Side-chain changes in a minibinder against a PriB/PriC domain protein

The target is a primosomal replication protein PriB/PriC domain protein from Xanthomonadaceae, and the sequence used here may be a single domain of it. The site is mostly helical, with a few aliphatic side chains set among glutamines and charged residues.

Target sequence: MTTAQEMLTTYQQAEIAVLQGQSFRFGERMLTRADLAEIRKGRQEWQAAVDRESNAGRRARWATADFGGRT

The starting design is a minibinder of 81 residues: SLNIDLSGIPFSDPRMREGREWLQDVADLLRRSGLDRRARRQQLSTLRQLIRVFRDQFASDADVRSFIAQARYLRDYIRAQ

Folding the sequences together gives this model.
């Protein structure tokens, strides 16, 4: 797996956790439902990166990520 | 064929809109070119988790049941690859 694929998976897992009403540990941050918009932007950005790697770039969604999570 | 188009499914809950966009992005990626095998397994795993979340927390909503049916279809398609 590439770094983009790993990041996409992390943001997908974060999104799922907060949709369940749970928190998600992202480095030293605990993301919650209140962070859903930020988590979604990160997922969309890394989805676009994965799409570019696979030559699936028709879905080139340019979300400038302003997210608080890093691992 | 894998011509999954979720754009026509009515969703009244904003949380479902986000899930729909996720499913559409995955379907479009698979339609054009396959993910590598490990990436495909990760997408399958997260899709299973998403289905479980929506089933467990929103099961009484008709829009949610429709979303889950589409997500299961996509999951099964990925698994058959």
């Amino acid at each position: 797996m590439t770094t983009a694929q790993e990041m996409l998976t992390t943001y997908q897992q974060a999104e799922i956790a907060v949709l369940q009403g749970q928190s998600f540990r992202f480095g030293e941050r605990m993301l919650t439902r209140a962070d859903l918009a930020e988590i979604r932007k990160g997922r969309q950005e890394w989805q676009a990166a994965v799409d570019r790697e696979s030559n699936a770039g028709r879905r080139a969604r340019w979300a400038t990520a302003d997210f608080g999570g890093r691992t | 064929s894998l011509n999954i188009d979720l754009s026509g499914i009515p969703f009244s809950d904003p949380r479902m809109r986000e899930g729909r966009e996720w499913l559409q992005d995955v379907a479009d990626l698979l339609r054009r070119s396959g993910l590598d095998r490990r990436a495909r397994r990760q997408q399958l795993s997260t899709l299973r988790q998403l289905i479980r979340v929506f089933r467990d927390q929103f099961a009484s909503d008709a829009d949610v049941r429709s979303f889950i049916a589409q997500a299961r279809y996509l999951r099964d398609y990925i698994r058959a690859q």

All structures and binding outcomes here are computed, not measured at the bench. Each variant is made from the running best and compared with it. At first this is the starting design, which the model cannot place on the target with confidence.

Variant 1. In simulations of the complex, changing binder aspartate 25 to serine gives less favorable binding than the running best. The change removes a negative charge from helix 1 and shortens the side chain. Neither design docks reliably, so contacts cannot explain the difference. Asp25 stays.

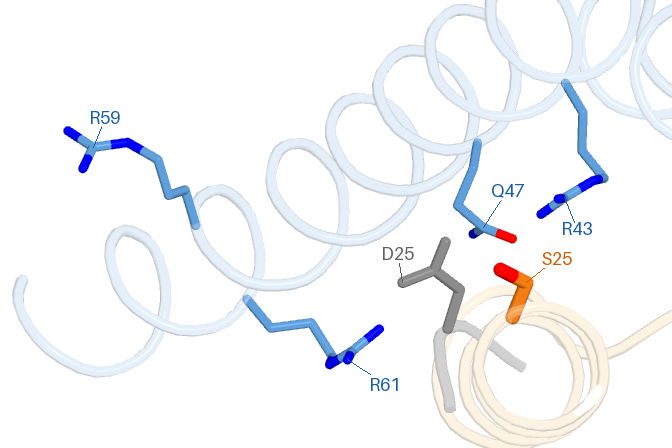
Aspartate 25 to serine, with the old side chain in gray, the new one in orange, and target Arg43, Gln47, Arg59 and Arg61 in blue. Throughout, dashed lines are the polar contacts of just the one model drawn; the text counts only contacts that most of the models share.

Variant 2. Relative to the running best, changing aspartate 36 to serine makes a poorer predicted binder. This binder residue lies in a loop, where either side chain could hydrogen bond to nearby backbone. The placement on the target is uncertain with both, leaving the cause unknown, and the change is dropped.

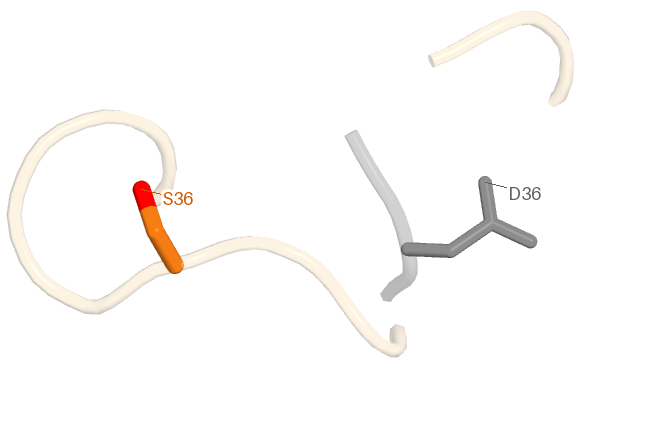
Aspartate 36 to serine, with the old binder laid onto the new pose and no target residue near enough to draw.

Variant 3. Changing glutamate 18 to tyrosine together with aspartate 36 to serine is expected to make the binder looser. The pair removes two negative charges and adds an aromatic ring to helix 1. No dependable pose emerges to show what the tyrosine does, and neither change is kept.

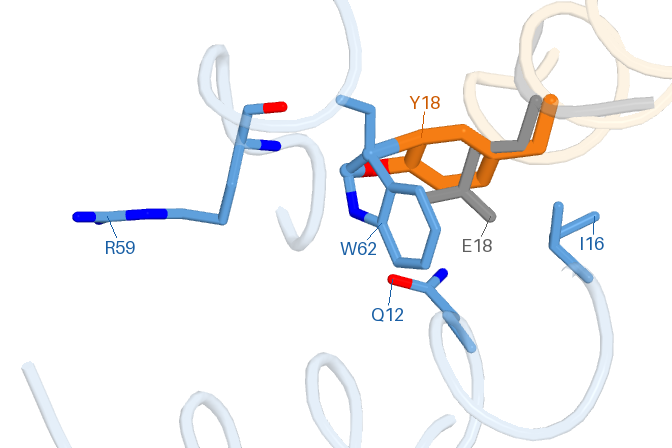
Glutamate 18 to tyrosine, with the old binder laid onto the new pose beside target Gln12, Ile16, Arg59 and Trp62.

Variant 4. For this binder, changing aspartate 25 to threonine hinders predicted binding. Threonine is neutral, and its branched side chain generally suits helices poorly. Unbranched serine also loses ground here, however, and there are no trustworthy contacts to interpret. Asp25 is retained.

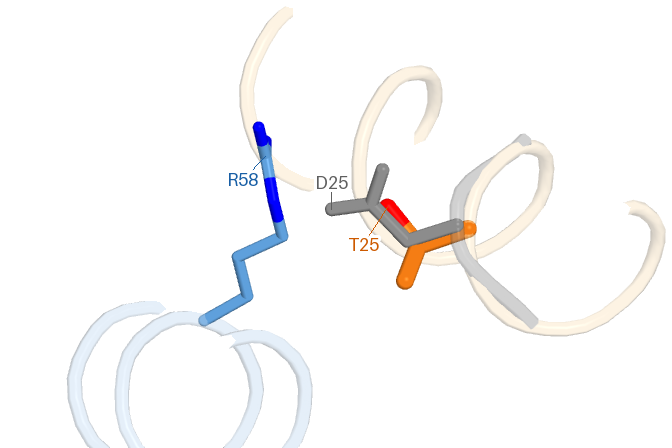
Aspartate 25 to threonine, with the old binder overlaid on the new pose near target Arg58.

Variant 5. According to the model, changing aspartate 25 to histidine and leucine 29 to serine likely diminishes binding. Helix 1 loses a charge and a hydrophobic side chain about one turn apart. Every replacement of Asp25 so far fits a preference for its carboxylate, but the second change and the unresolved pose weaken that inference. Both changes are discarded.

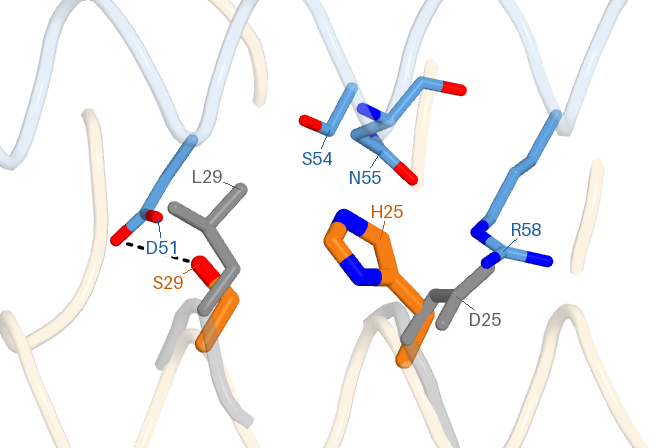
Aspartate 25 to histidine and leucine 29 to serine, with the old binder overlaid on the new pose near target Asp51, Ser54, Asn55 and Arg58.

Variant 6. As for phenylalanine 58 to aspartate, this variant is predicted to bind more loosely. A binder loop trades an aromatic ring for a small acid. With neither complex well defined, the loss cannot be traced to a contact. Phe58 stays.

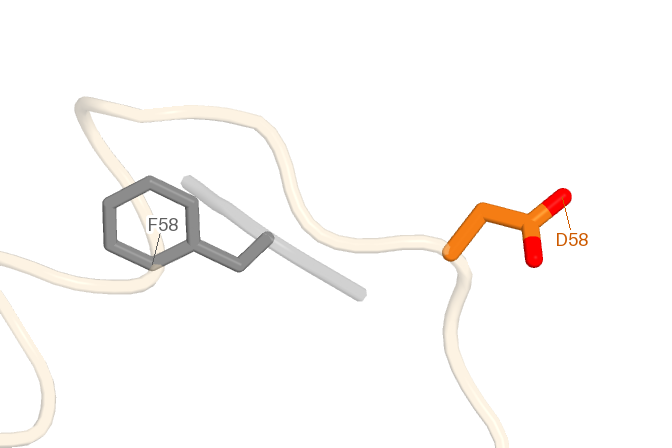
Phenylalanine 58 to aspartate, with the old binder laid onto the new pose and no target residue within drawing range.

Variant 7. In simulations, changing phenylalanine 58 to tyrosine gives less favorable binding than the running best. Tyrosine preserves the ring and adds only a hydroxyl. The position may prefer a wholly nonpolar side chain, though the docking is too uncertain to show why. The starting design stands.

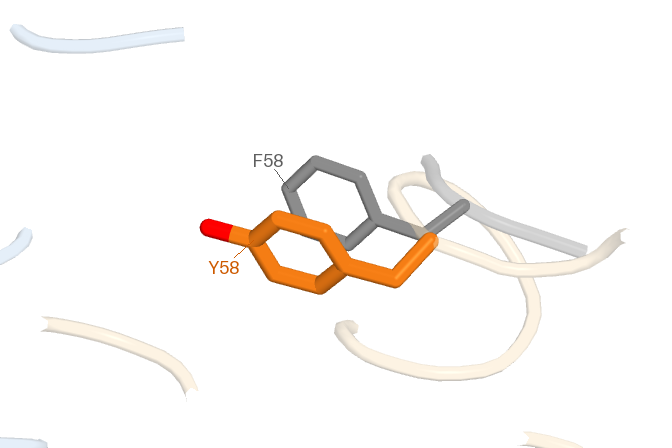
Phenylalanine 58 to tyrosine, with the old binder overlaid on the new pose and no target residue close enough to show.

Variant 8. Relative to the running best, changing glutamine 42 to leucine and glutamine 43 to tyrosine makes a poorer binder in the model. Adjacent amides on helix 2 become more hydrophobic side chains. Their effects cannot be separated, and the binding mode remains unclear. Both glutamines stay.

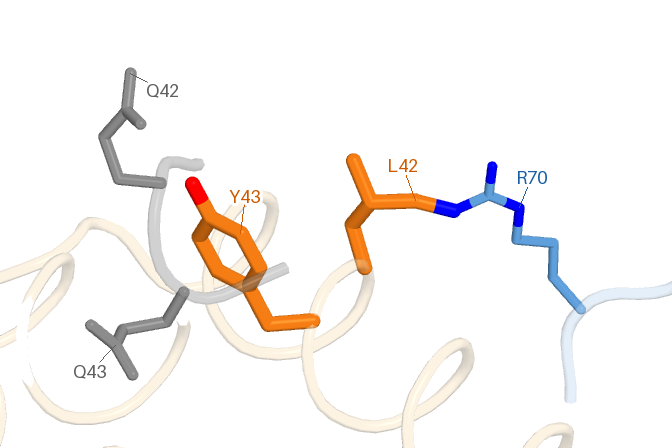
Glutamine 42 to leucine and glutamine 43 to tyrosine, with the old binder laid onto the new pose near target Arg70.

Variant 9. Changing arginine 15 to valine is expected to make the binder looser. Helix 1 exchanges a long, positive side chain for a short, branched one. Lost charge or lower helix propensity could matter, but no reliable structure distinguishes them. Arg15 is kept.

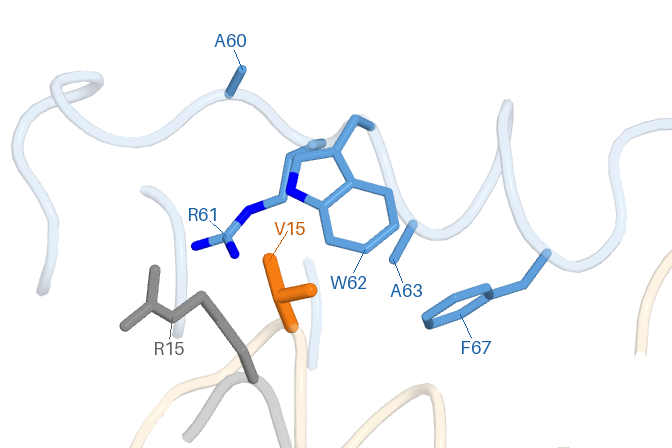
Arginine 15 to valine, with the old binder overlaid on the new pose beside target Ala60, Arg61, Trp62, Ala63 and Phe67.

Variant 10. For this binder, changing arginine 38 to glycine and leucine 50 to glutamate hinders computed binding. Both lie in helix 2, where glycine could loosen the backbone and glutamate could disturb hydrophobic packing. Neither is tested alone, and there is no settled interface to inspect. The pair is dropped.

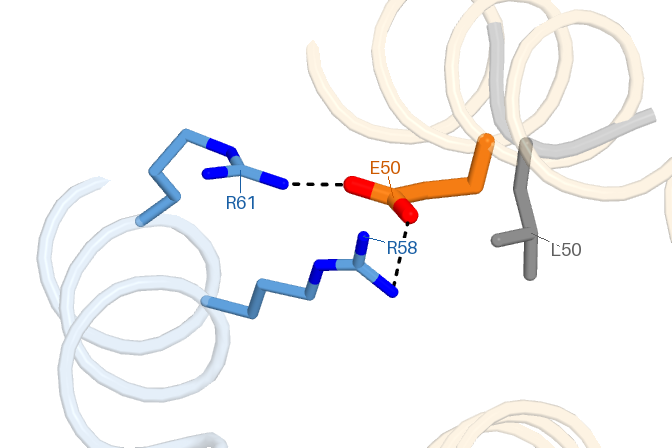
Leucine 50 to glutamate, with the old binder laid onto the new pose near target Arg58 and Arg61.

Variant 11. According to the model, changing tryptophan 22 to leucine likely enhances binding by a large margin. The binder now takes a well-defined pose, with Leu22 of helix 1 resting against target Glu15, Ile16 and Arg43. Leucine suits a surface formed by isoleucine and the carbon stems of charged side chains. Tryptophan may be too bulky for this space, although its own contacts are unknown. This variant becomes the running best.

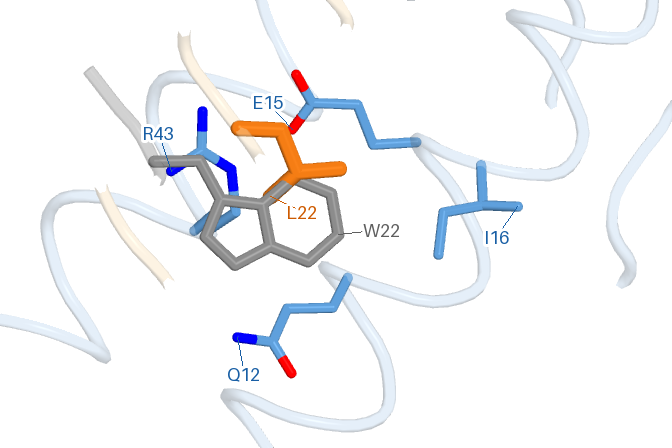
Tryptophan 22 to leucine, with target Gln12, Glu15, Ile16 and Arg43.

Variant 12. As for phenylalanine 58 to aspartate, now made alongside Leu22, the variant is predicted to bind far more loosely. Binder Phe58 only grazes target Leu19, yet with aspartate the model no longer settles on a pose. So small a contact hardly explains the loss. Since tyrosine also fares worse in the starting design, phenylalanine may support the binder's own nonpolar packing. Phe58 stays.

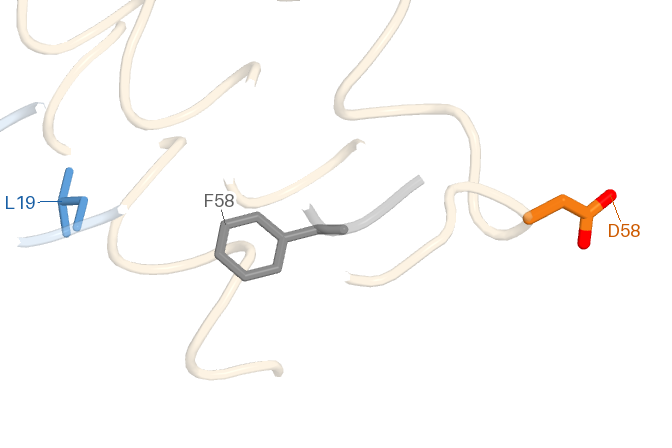
Phenylalanine 58 to aspartate, with the variant laid onto the earlier design's pose beside target Leu19.

Variant 13. In simulations, changing threonine 46 to asparagine gives far less favorable binding than the running best. Thr46, on binder helix 2, lies against target Gln12, whereas asparagine leaves the docking uncertain. Both side chains can hydrogen bond, so threonine's methyl group and compact shape may be what this spot requires. Thr46 is retained.

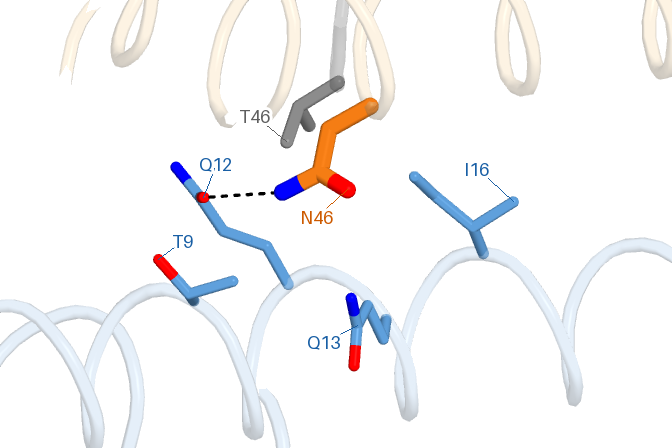
Threonine 46 to asparagine, with target Thr9, Gln12, Gln13 and Ile16.

Variant 14. Relative to the running best, changing glutamate 18 to serine makes a better predicted binder. Glu18, on binder helix 1, touches target Leu36 and Arg40 and forms a salt bridge with the latter, but it also sits near the negative charge of target Glu15. Serine keeps the Leu36 contact and hydrogen bonds to Glu15. Turning repulsion into a hydrogen bond appears to outweigh the lost salt bridge. Neutrality alone may not suffice, since bulky tyrosine brings no gain in variant 3, though that test has a second change and a different background. Ser18 is carried forward.

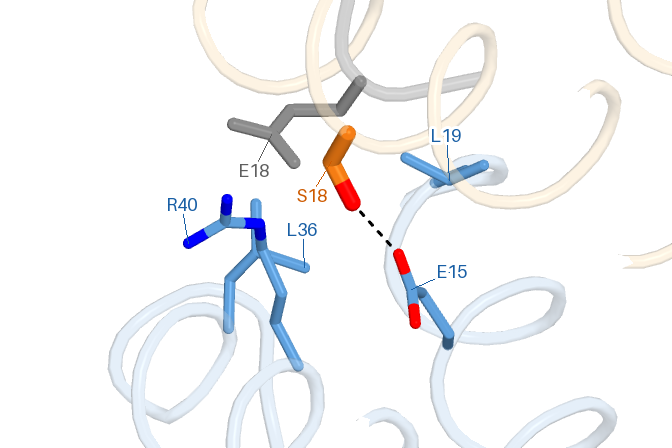
Glutamate 18 to serine, with target Glu15, Leu19, Leu36 and Arg40.

Variant 15. Changing glycine 34 to arginine and alanine 39 to leucine is expected to make the binder tighter. In the binder's loop, Gly34 brushes target Ser54, while Arg34 finds no lasting partner. On helix 2, Ala39 contacts target Gln5, and the longer Leu39 also reaches target Met1. Elsewhere, binder Thr46 gains a hydrogen bond to target Gln12 and packing against Ile16, while binder Leu22 and Leu50 lose contact with target Glu15 and Ile16, respectively. Added packing by leucine is a plausible contributor, but neither change is isolated. Both are carried forward.

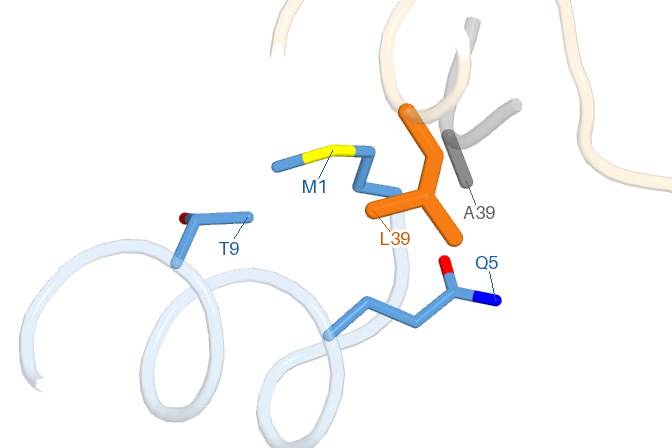
Alanine 39 to leucine, with target Met1, Gln5 and Thr9.

Variant 16. For this binder, changing glutamine 43 to serine hinders predicted binding. Gln43, on binder helix 2, hydrogen bonds to target Gln12, which serine scarcely reaches. Backbone hydrogen bonds from binder Asp25 to target Gln47 and from binder Arg32 to target Arg58 also disappear. Binder Leu22, Asp36 and Val53 gain packing against target Glu15, Met1 and Leu19, respectively, apparently too little to offset the lost bonds. Gln43 stays.

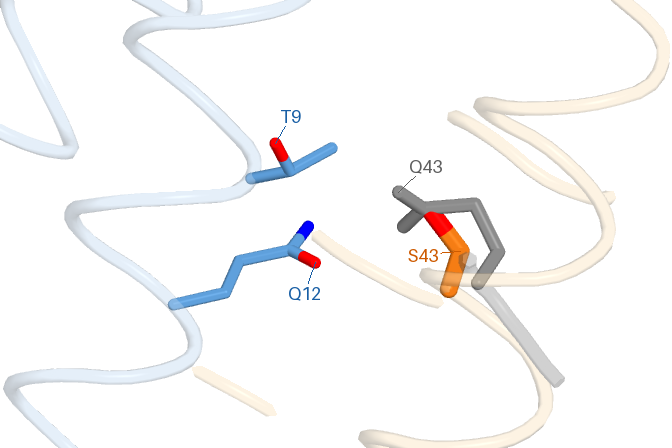
Glutamine 43 to serine, with target Thr9 and Gln12.

The best design overall is variant 15, which carries Ser18, Leu22, Arg34 and Leu39. It is predicted to bind far better than the start, and its interface is modelled with confidence.

Final sequence: SLNIDLSGIPFSDPRMRSGRELLQDVADLLRRSRLDRRLRRQQLSTLRQLIRVFRDQFASDADVRSFIAQARYLRDYIRAQ

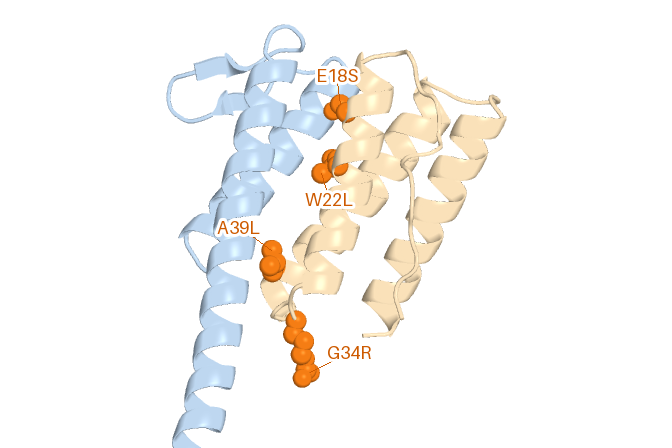
The whole final complex, with the target in pale blue, the binder in pale orange, and side chains that differ from the start as orange spheres.

Against this target, the predictions favor two helices that present modestly sized side chains to target Ile16 and surround them with polar contacts. On binder helix 1, the clearest preference is for aliphatic leucine at position 22, against target Gln12, Ile16 and Arg43. Position 18 favors a small hydrogen bond donor beside target Glu15. Binder Glu21, Asp25 and Arg32 supply complementary charges, forming salt bridges with target Arg40, Arg43 and Asp51, respectively, though only Asp25 is varied, and only in designs of uncertain pose.

On binder helix 2, the predictions favor threonine at 46 and the reach of glutamine at 43, both hydrogen bonded to target Gln12. Leucine at 39, tested only together with Arg34, extends the packing to target Met1. Binder Gln49 and Gln57, both untested, add hydrogen bonds to target Gln13 and the backbone of Gln20. The predictions argue against a bulky ring at binder position 22, an acid at 18, asparagine at 46, a short side chain at 43, and more polar replacements for Phe58, even though that residue hardly meets the target.